# Minibinder mutations at a helical face of a Deinococcus plasmid partitioning protein

The binder covers a mostly helical surface of a plasmid partitioning protein from Deinococcus, where two helical stretches and nearby loops present a mix of hydrophobic, polar and charged side chains. The 93-residue minibinder meets this surface with its first two helices.

Target sequence: MSDSDAPGGRVGPLVVAVAGLKGGIAKTTTCIHLAGVLADAGQKVLLADGDRIRTSTSWARSGLLPFTVAPVSSLARARDYDVVILDTEGGPDNTELLEFARTADLTLLPTTPDINGLDGAVQTAEILRTGGVTTDKFVCLLTMIRPKGMKEILARKALQDQGITVMTSAVRLSEAFRDAANSAVLVRDLKTDIAQKCWKDYEAVTTELIHRLSQGPEASA

Starting binder sequence: GGTEEEKDREFAKLKVDWSVLKMRSQALLLLLKLLKEGGSGDDKEEMAQVRRRLRRLFREMKRVARRMKAVKGADVRAPFRLVRKFQRQYAAI

Folding the sequences together gives this model.
Amino acid sequence: MSDSDAPGGRVGPLVVAVAGLKGGIAKTTTCIHLAGVLADAGQKVLLADGDRIRTSTSWARSGLLPFTVAPVSSLARARDYDVVILDTEGGPDNTELLEFARTADLTLLPTTPDINGLDGAVQTAEILRTGGVTTDKFVCLLTMIRPKGMKEILARKALQDQGITVMTSAVRLSEAFRDAANSAVLVRDLKTDIAQKCWKDYEAVTTELIHRLSQGPEASA
Amino acid sequence: GGTEEEKDREFAKLKVDWSVLKMRSQALLLLLKLLKEGGSGDDKEEMAQVRRRLRRLFREMKRVARRMKAVKGADVRAPFRLVRKFQRQYAAI
């Protein structure tokens, strides 16, 4: 389907940045699975790997991912895609983080419901805000949540008190994500029931993300 | 002493650092309060970790405020009042 067929057609791809300044927050897993869900839905997706360790690139070596993974230097060809996902690196003085967040239609902040995740998410959000990225342009995604823990509720309260929007959808803690990473596949390719539930978590995240992108700045109020 | 341009750049970075430290301190103070109010005895180690990080944050806030005074002569009375307010909240928890 070409852009010329749509009323008021969009020029260029939808751009989603995925950002975080702390390790162990599921940033790369989120990039990979967001891209996977969108690709399964028929979108042509580029995952631009800006991460210092190139984990997304390593995941793509299987040849089994239904989307393109390339270095951020490949963004010159972004017009060939429906969606670009930016797996960001902070860089010196947060220069890359701010450049990507200013370019993106929305920046997603994966956030574990613990001290490290909360502290990192608040830090990232304040860097974005002071760098001119308005609060309607970024949202936290809770990752690695436990089914019976109160920590998700506490993390939501702490973030919301700071004026930070948090997605309703969240992603569970599961070793299925490690298994998928080790095999360089998506969790939907694993045979276990828990892996399929993990995939459904990212389907819900992606659906909510697209709904937020289709609405104006005050939709989360 | 650096050049005036260098001082302007450093001061701008210090202002961002201050805002980030303030927001982190506020969030962790709320987390500490919520853990105490809703917690069982099993939250003791998590509360201790939050307390340690808050003490570090308060030291860093004071350091940043002093550096802002050193670089551009900034008035630090309000910044130090804020740190004392956070320290009182911390002590009350």

All structures and binding effects here are computed predictions, with no experimental measurement behind them.

Binder helix 1 runs from target Thr130 and Glu126, past Asp119 and Leu118, to Leu154. Helix 2 lies over target Ile115. Each step mutates the template, meaning the best binder design so far, and is compared with it.

## Step 1: p.Ala12Arg

Binder Ala12, in helix 1, has no steady contact with the target. In the prediction, p.Ala12Arg renders the binder no more or less sticky toward the target. Arginine finds no lasting partner either, probably because the position lies outside the interface. The template is unchanged.

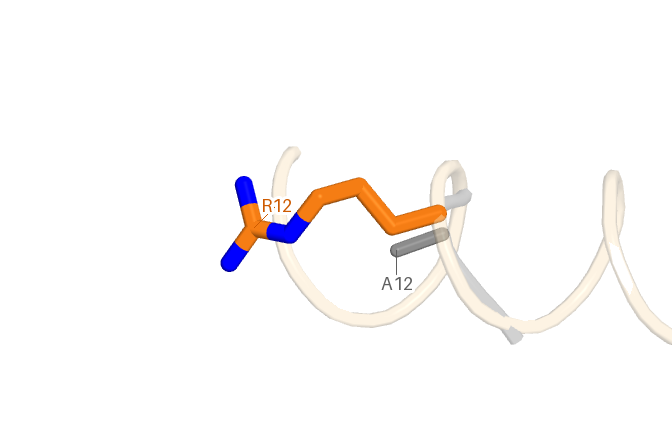
Close-up of p.Ala12Arg, with the old side chain gray and the new one orange; target residues, blue in other close-ups, are too distant to be drawn. Here and below, any dashes link polar atoms that lie close in one sampled model; some don't hold up in repeat predictions, and the text doesn't count them.

## Step 2: p.Arg24Tyr

Binder Arg24, in helix 1, forms a salt bridge with target Asp119 and rests against Gln123, with the target's positive Lys22 nearby. The p.Arg24Tyr change is predicted to hurt binding severely. The variant cannot be placed reliably on the target, so its contacts are unknown. Tyrosine probably cannot reproduce the way arginine's guanidinium group pairs with Asp119. Arg24 stays.

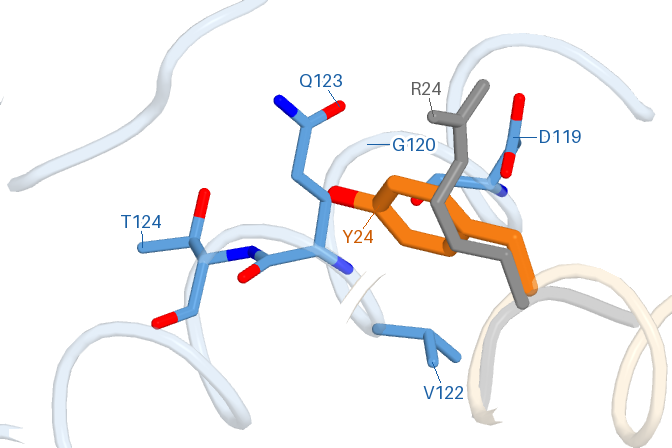
The p.Arg24Tyr variant laid onto the template's pose, with target Asp119, Val122 and Gln123.

## Step 3: p.Leu31Met and p.Arg53Ile

Binder Leu31, in helix 1, touches target Leu118. Binder Arg53, in helix 2, lies against target Ile115 and pairs with Asp119, close to Lys22. When p.Leu31Met and p.Arg53Ile are introduced into the template, predicted binding is left essentially unchanged.

Met31 reaches both Ile115 and Leu118, while Ile53 only grazes Ile115 and Asp119. Either the salt bridge from position 53 is dispensable or the methionine's added contact offsets its loss. Neither mutation is kept.

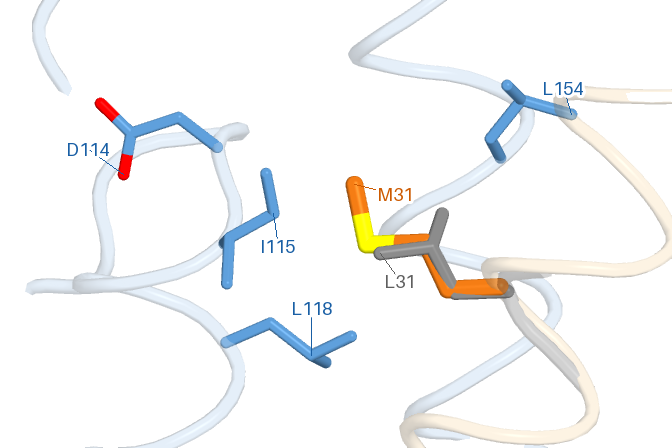
The p.Leu31Met site with target Asp114, Ile115, Leu118 and Leu154.

## Step 4: p.Val20Leu and p.Ala27Gln

On binder helix 1, Val20 sits against target Gln123 and Glu126, and Ala27 against target Val122 and Gln162. For p.Val20Leu with p.Ala27Gln, the model expects binding to fall sharply.

No dependable bound arrangement emerges. One plausible cause is that alanine lets the helix approach closely, leaving too little room for glutamine, but the leucine could also contribute. Both mutations are dropped.

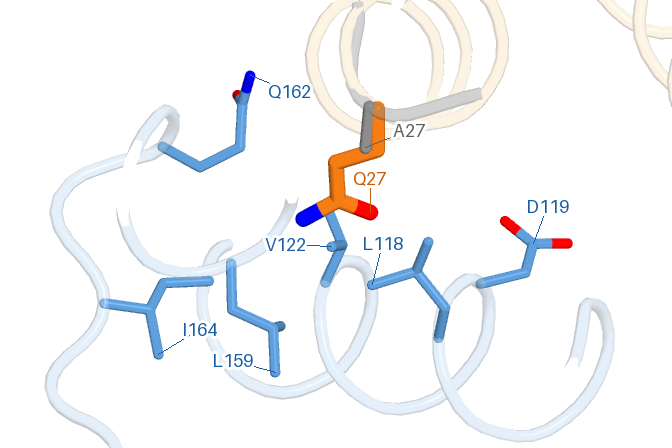
The p.Ala27Gln site, with the variant laid onto the template's pose, among target Leu118, Val122, Leu159 and Gln162.

## Step 5: p.Val20Thr and p.Leu28Val

Binder Val20 contacts target Gln123 and Glu126, while binder Leu28, two turns along helix 1, only brushes target Leu118 and Asp119. Our calculations indicate that p.Val20Thr with p.Leu28Val is neutral toward complex formation.

Thr20 retains Glu126 but not Gln123, Val28 meets target Ile115, and binder Arg24 gains contact with target Val122. Threonine's similarity in shape to valine may explain why it is tolerated. The template stays as it is.

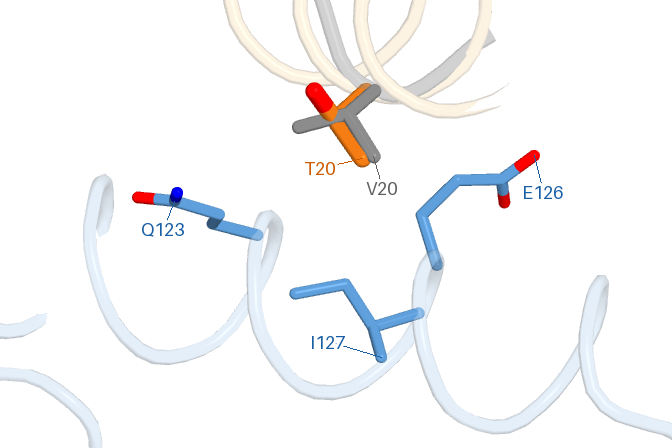
The p.Val20Thr site with target Gln123, Glu126 and Ile127.

## Step 6: p.Met23Lys

Binder Met23, in helix 1, lies against target Glu126 and Gln162. As modelled, p.Met23Lys renders the binder much stickier toward the target.

Lysine touches the same residues and shows no salt bridge, so the contacts do not explain the gain. A side chain with a water-friendly tip may suit these polar neighbours better than hydrophobic methionine. Lys23 enters the template.

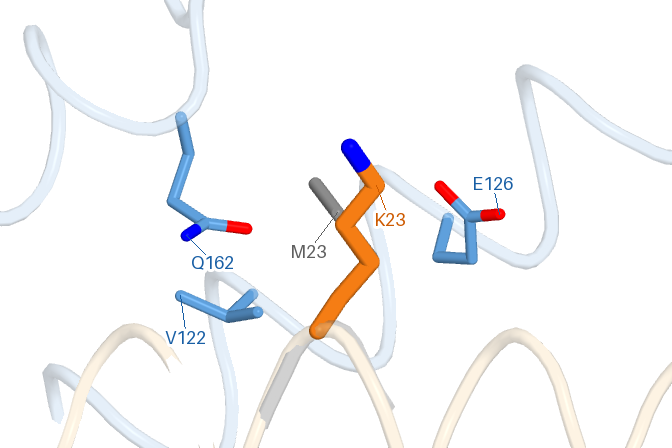
The p.Met23Lys site with target Val122, Glu126 and Gln162.

## Step 7: p.Val16Gln and p.Val50Ile

Binder Val16, in helix 1, touches target Thr130, and binder Val50, in helix 2, touches target Ile115. Together, p.Val16Gln and p.Val50Ile are predicted to hurt binding.

Both contacts persist, and Gln16 even adds a hydrogen bond to Thr130, so the loss has no obvious source. Immobilising a flexible glutamine and stripping away its water may cost more than the bond returns, although this step alone cannot separate the mutations. Neither is carried forward.

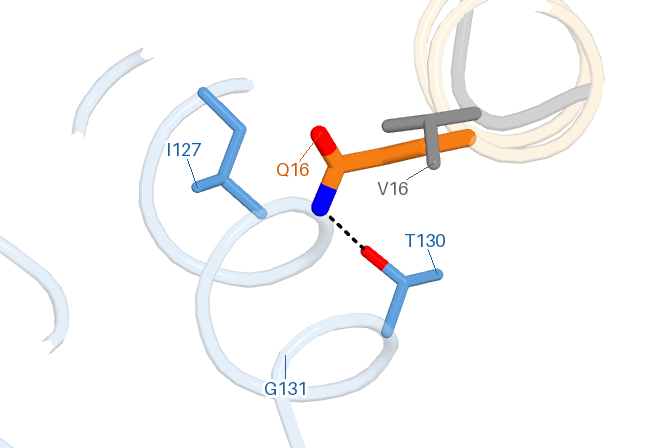
The p.Val16Gln site with target Ile127, Thr130 and Gly131.

## Step 8: p.Gln26Glu

Binder Gln26, in helix 1, makes only glancing contact with target Gln162. When p.Gln26Glu is introduced into the template, predicted binding is improved.

Glutamate's contact with Gln162 is just as marginal, which leaves the gain unexplained by the interface. It might stabilise the binder helix by interacting with Lys23, one turn away. The template now carries Lys23 and Glu26.

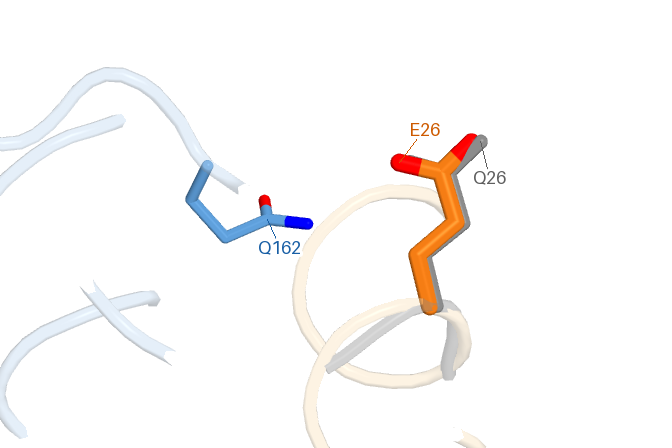
The p.Gln26Glu site beside target Gln162.

## Step 9: p.Lys23Arg

In this template, binder Lys23 rests against target Glu126. For p.Lys23Arg, the model expects binding to hold.

Arg23 forms a salt bridge with Glu126 and touches target Gln162, to which binder Glu26 now makes a hydrogen bond. However, Arg23 also approaches target Arg129, and binder Arg24 sits near target Lys22. Repulsion between these positive charges may cancel the new attractions. Lys23 stays.

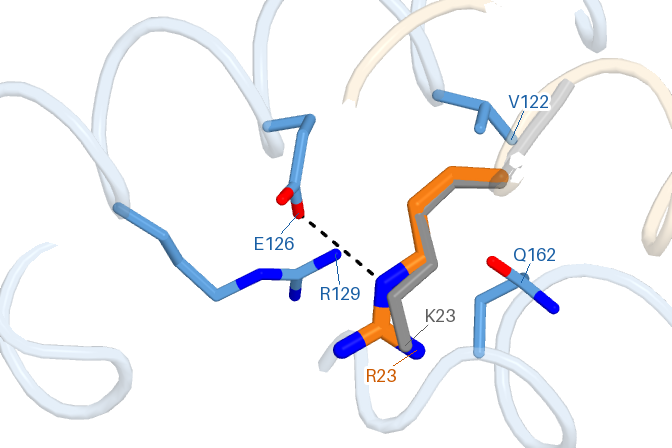
The p.Lys23Arg site with target Val122, Glu126, Arg129 and Gln162.

## Step 10: p.Arg24Lys

Binder Arg24 pairs with target Asp119 and lies along Gln123. Our calculations indicate that p.Arg24Lys strongly disfavors complex formation.

The binder adopts a different pose, in which Lys24 forms a salt bridge with target Glu218 and hydrogen bonds to the backbone of Gly216 and Pro217. Taken with the tyrosine result, this suggests that neither charge nor bulk is enough, and that the original site needs arginine's reach and flat, hydrogen-bonding tip. The template keeps Arg24.

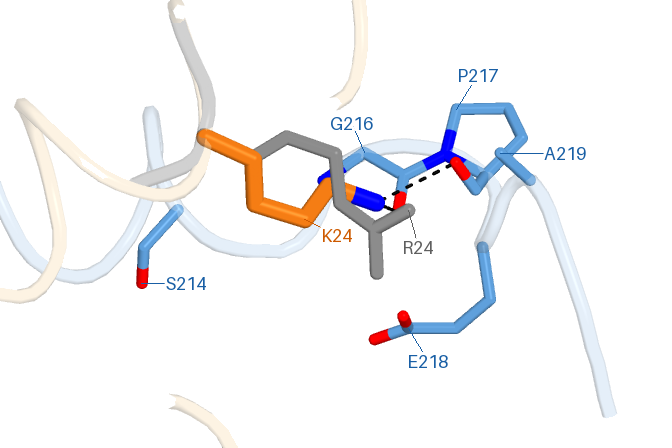
The p.Arg24Lys site, with the template binder laid onto the variant's pose, near target Gly216, Pro217 and Glu218.

## Step 11: p.Val50Ile

Binder Val50, which touches target Ile115 from helix 2, is now mutated alone. In the prediction, p.Val50Ile makes the binder neither more nor less sticky.

Isoleucine keeps the same hydrophobic contact, apparently gaining nothing from its extra carbon. This points to p.Val16Gln as the likelier cause of the loss in step 7, though the template has since acquired Glu26. Val50 is retained.

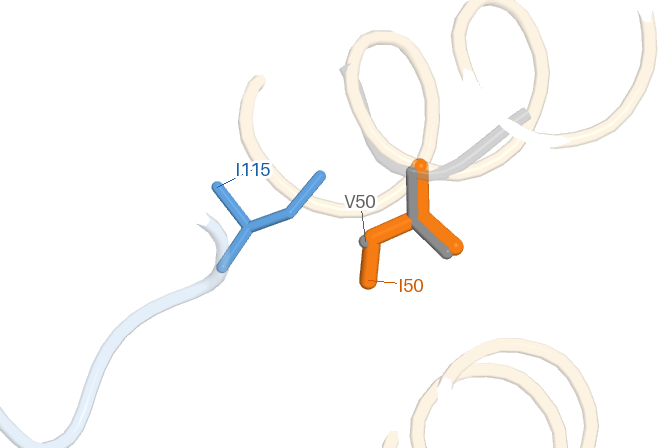
The p.Val50Ile site beside target Ile115.

## Step 12: p.Lys23Glu

This mutation reverses the charge of binder Lys23, which lies against target Glu126. The p.Lys23Glu change is predicted to be neutral for binding.

Glu23 still touches Glu126 despite their like charges, and binder Arg24 again comes near target Lys22. Because lysine, arginine and glutamate fare alike, the advantage over methionine probably reflects polarity more than the sign of the charge. The template keeps Lys23.

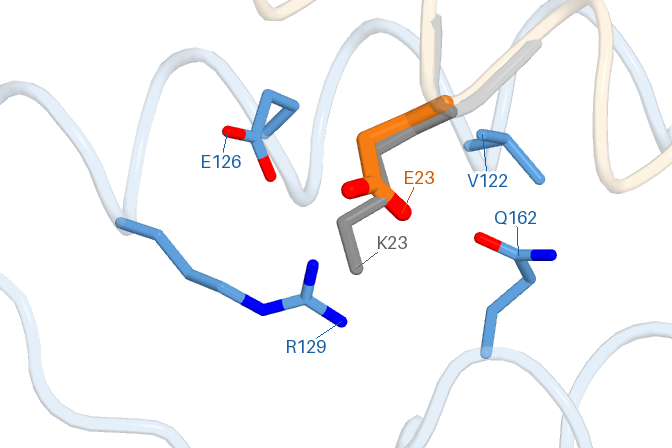
The p.Lys23Glu site with target Val122, Glu126, Arg129 and Gln162.

## Step 13: p.Leu31Phe and p.Gly38Tyr

Binder Leu31 touches target Leu118, while binder Gly38, farther along helix 1, has no steady partner. When p.Leu31Phe and p.Gly38Tyr are introduced into the template, computed binding is improved.

Phe31 spans target Asp114, Leu118 and Leu154, and Tyr38 also lies against Leu154. Around them, binder Leu28 settles onto Leu118, binder Leu35 trades Leu154 for target Lys151, and binder Glu46 comes close to the similarly charged Asp114. The rings probably cover this largely hydrophobic patch more fully, but their separate contributions are unknown. Both join Lys23 and Glu26 in the template.

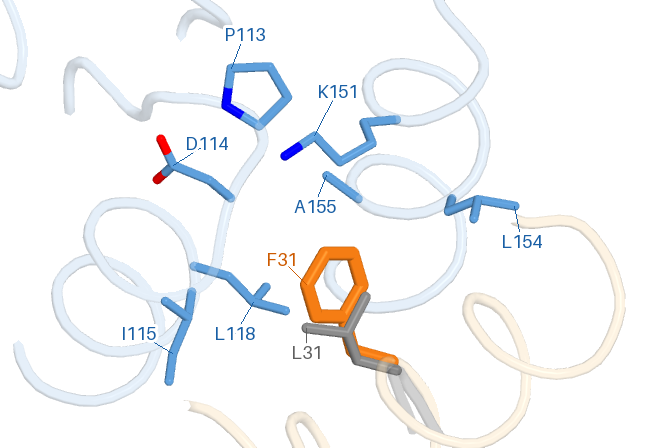
The p.Leu31Phe site with target Asp114, Ile115, Leu118, Lys151 and Leu154.

## Step 14: p.Arg53Lys

Binder Arg53 leans on target Ile115 and forms a salt bridge with Asp119, near Lys22. For p.Arg53Lys, the model expects binding to hold.

Lysine preserves all of these interactions. Since isoleucine is also tolerated here alongside Met31, position 53 seems much less demanding than position 24, even though both face the same aspartate. Arg53 stays.

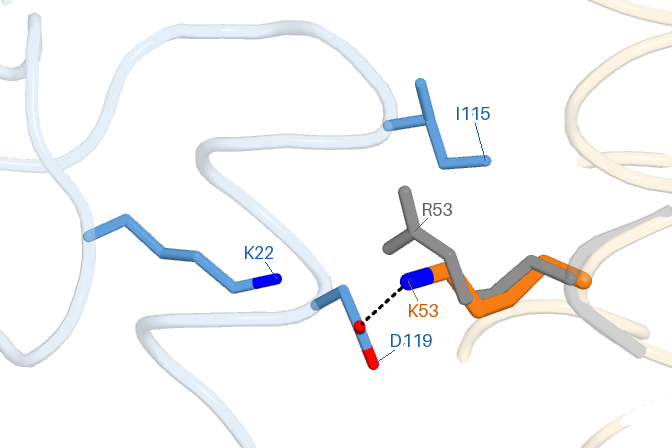
The p.Arg53Lys site with target Lys22, Ile115 and Asp119.

## Step 15: p.Phe31Arg

Binder Phe31 contacts target Asp114, Leu118 and Leu154. Our calculations indicate that p.Phe31Arg strongly disfavors complex formation.

The binder shifts, and Arg31 instead lies against target His211 and hydrogen bonds to it. Binder Ala27 loses target Gln162, and binder Leu28 loses target Leu118 and Asp119. Leucine, methionine and phenylalanine are all accommodated at position 31, so the likely problem is the cost of burying a charge between the target's leucines. Phe31 is retained.

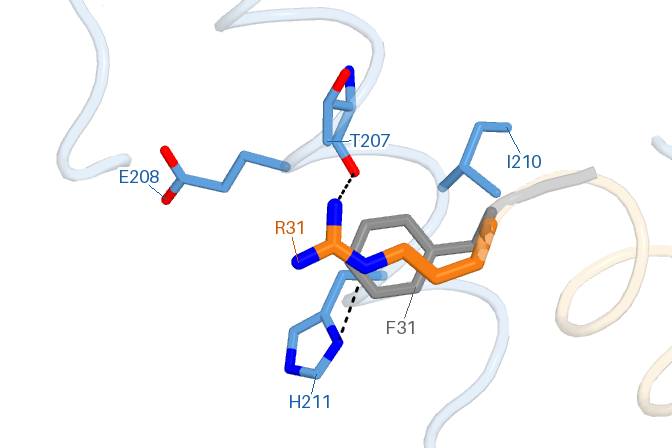
The p.Phe31Arg site, with the template binder laid onto the variant's pose, near target Thr207, Glu208, Ile210 and His211.

## Step 16: p.Val20Ile and p.Leu30Asn

On binder helix 1, Val20 meets target Gln123 and Glu126, and Leu30 meets target Ala158 and Asp161. As modelled, p.Val20Ile with p.Leu30Asn leaves the binder about as sticky as before.

Ile20 extends its contacts to target Ile127, and Asn30 exchanges leucine's packing for a hydrogen bond to Asp161. Binder Phe31 and Leu34 take over the contact with Ala158, so gains and losses may balance. Neither mutation is kept.

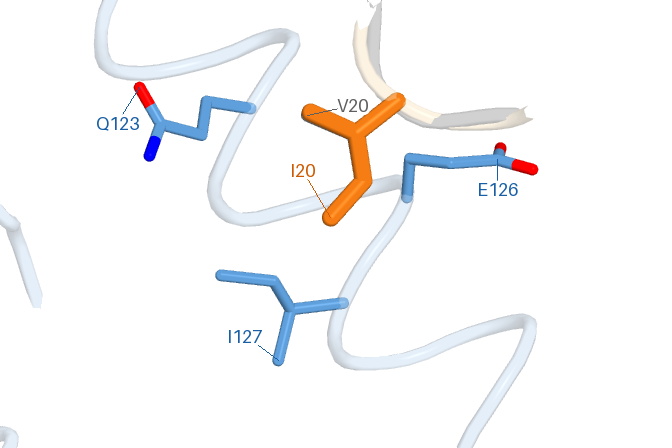
The p.Val20Ile site with target Gln123, Glu126 and Ile127.

## Step 17: p.Glu46Gln

Binder Glu46, in helix 2, touches target Asp114 and Ile115, hydrogen bonds to the Ile115 backbone and forms a salt bridge with target Lys151. The p.Glu46Gln change is predicted to be neutral for binding.

Glutamine keeps the packing and the backbone bond, and losing the salt bridge may be offset by relief of the repulsion from Asp114. Binder Leu35 and Gln49 also regain contact with target Leu154 and Ile115, respectively. Glu46 stays.

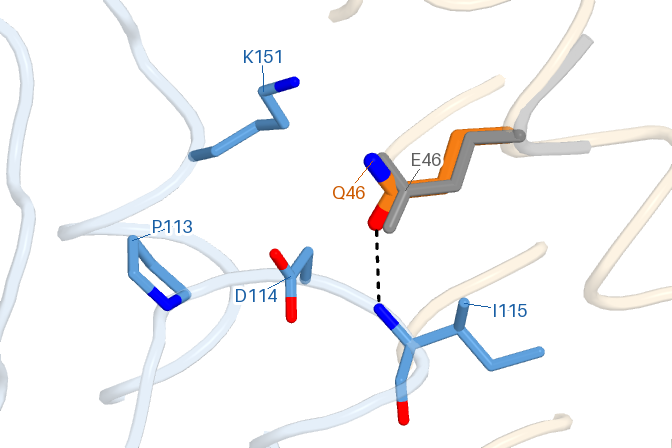
The p.Glu46Gln site with target Pro113, Asp114, Ile115 and Lys151.

## The resulting design

The best design is the template from step 13, carrying p.Met23Lys, p.Gln26Glu, p.Leu31Phe and p.Gly38Tyr. It is predicted to bind far better than the starting design, and its interface is modelled with confidence.

Final binder sequence: GGTEEEKDREFAKLKVDWSVLKKRSEALLLFLKLLKEYGSGDDKEEMAQVRRRLRRLFREMKRVARRMKAVKGADVRAPFRLVRKFQRQYAAI

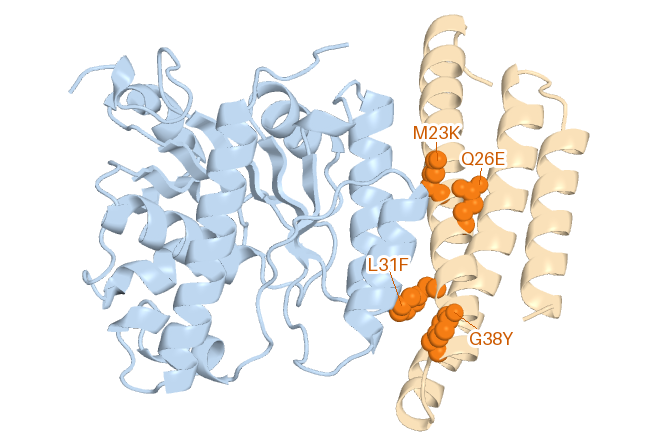
The whole final complex, with the target pale blue, the binder pale orange and the side chains that differ from the start as orange spheres.

## What this target wants from a binder

The predictions favor an interface built around two positions on binder helix 1. Position 24 calls for arginine against target Asp119. Position 31 calls for a hydrophobic side chain against target Leu118, and the best combination tried is Phe31 with Tyr38, both reaching target Leu154. Near target Glu126 and Gln162, the predictions prefer a long, charged residue of either sign at binder position 23, and glutamate over glutamine at 26.

Helix 2 covers target Ile115 and appears more forgiving, accepting glutamate or glutamine at 46, valine or isoleucine at 50, and arginine or lysine at 53.

The predictions argue against replacing binder Arg24, even with lysine, and against arginine at 31. They also disfavor Leu20 combined with Gln27, and probably glutamine at 16, so compact side chains are the safer choice at those positions. An added hydrogen bond or salt bridge does not by itself promise better predicted binding on this surface.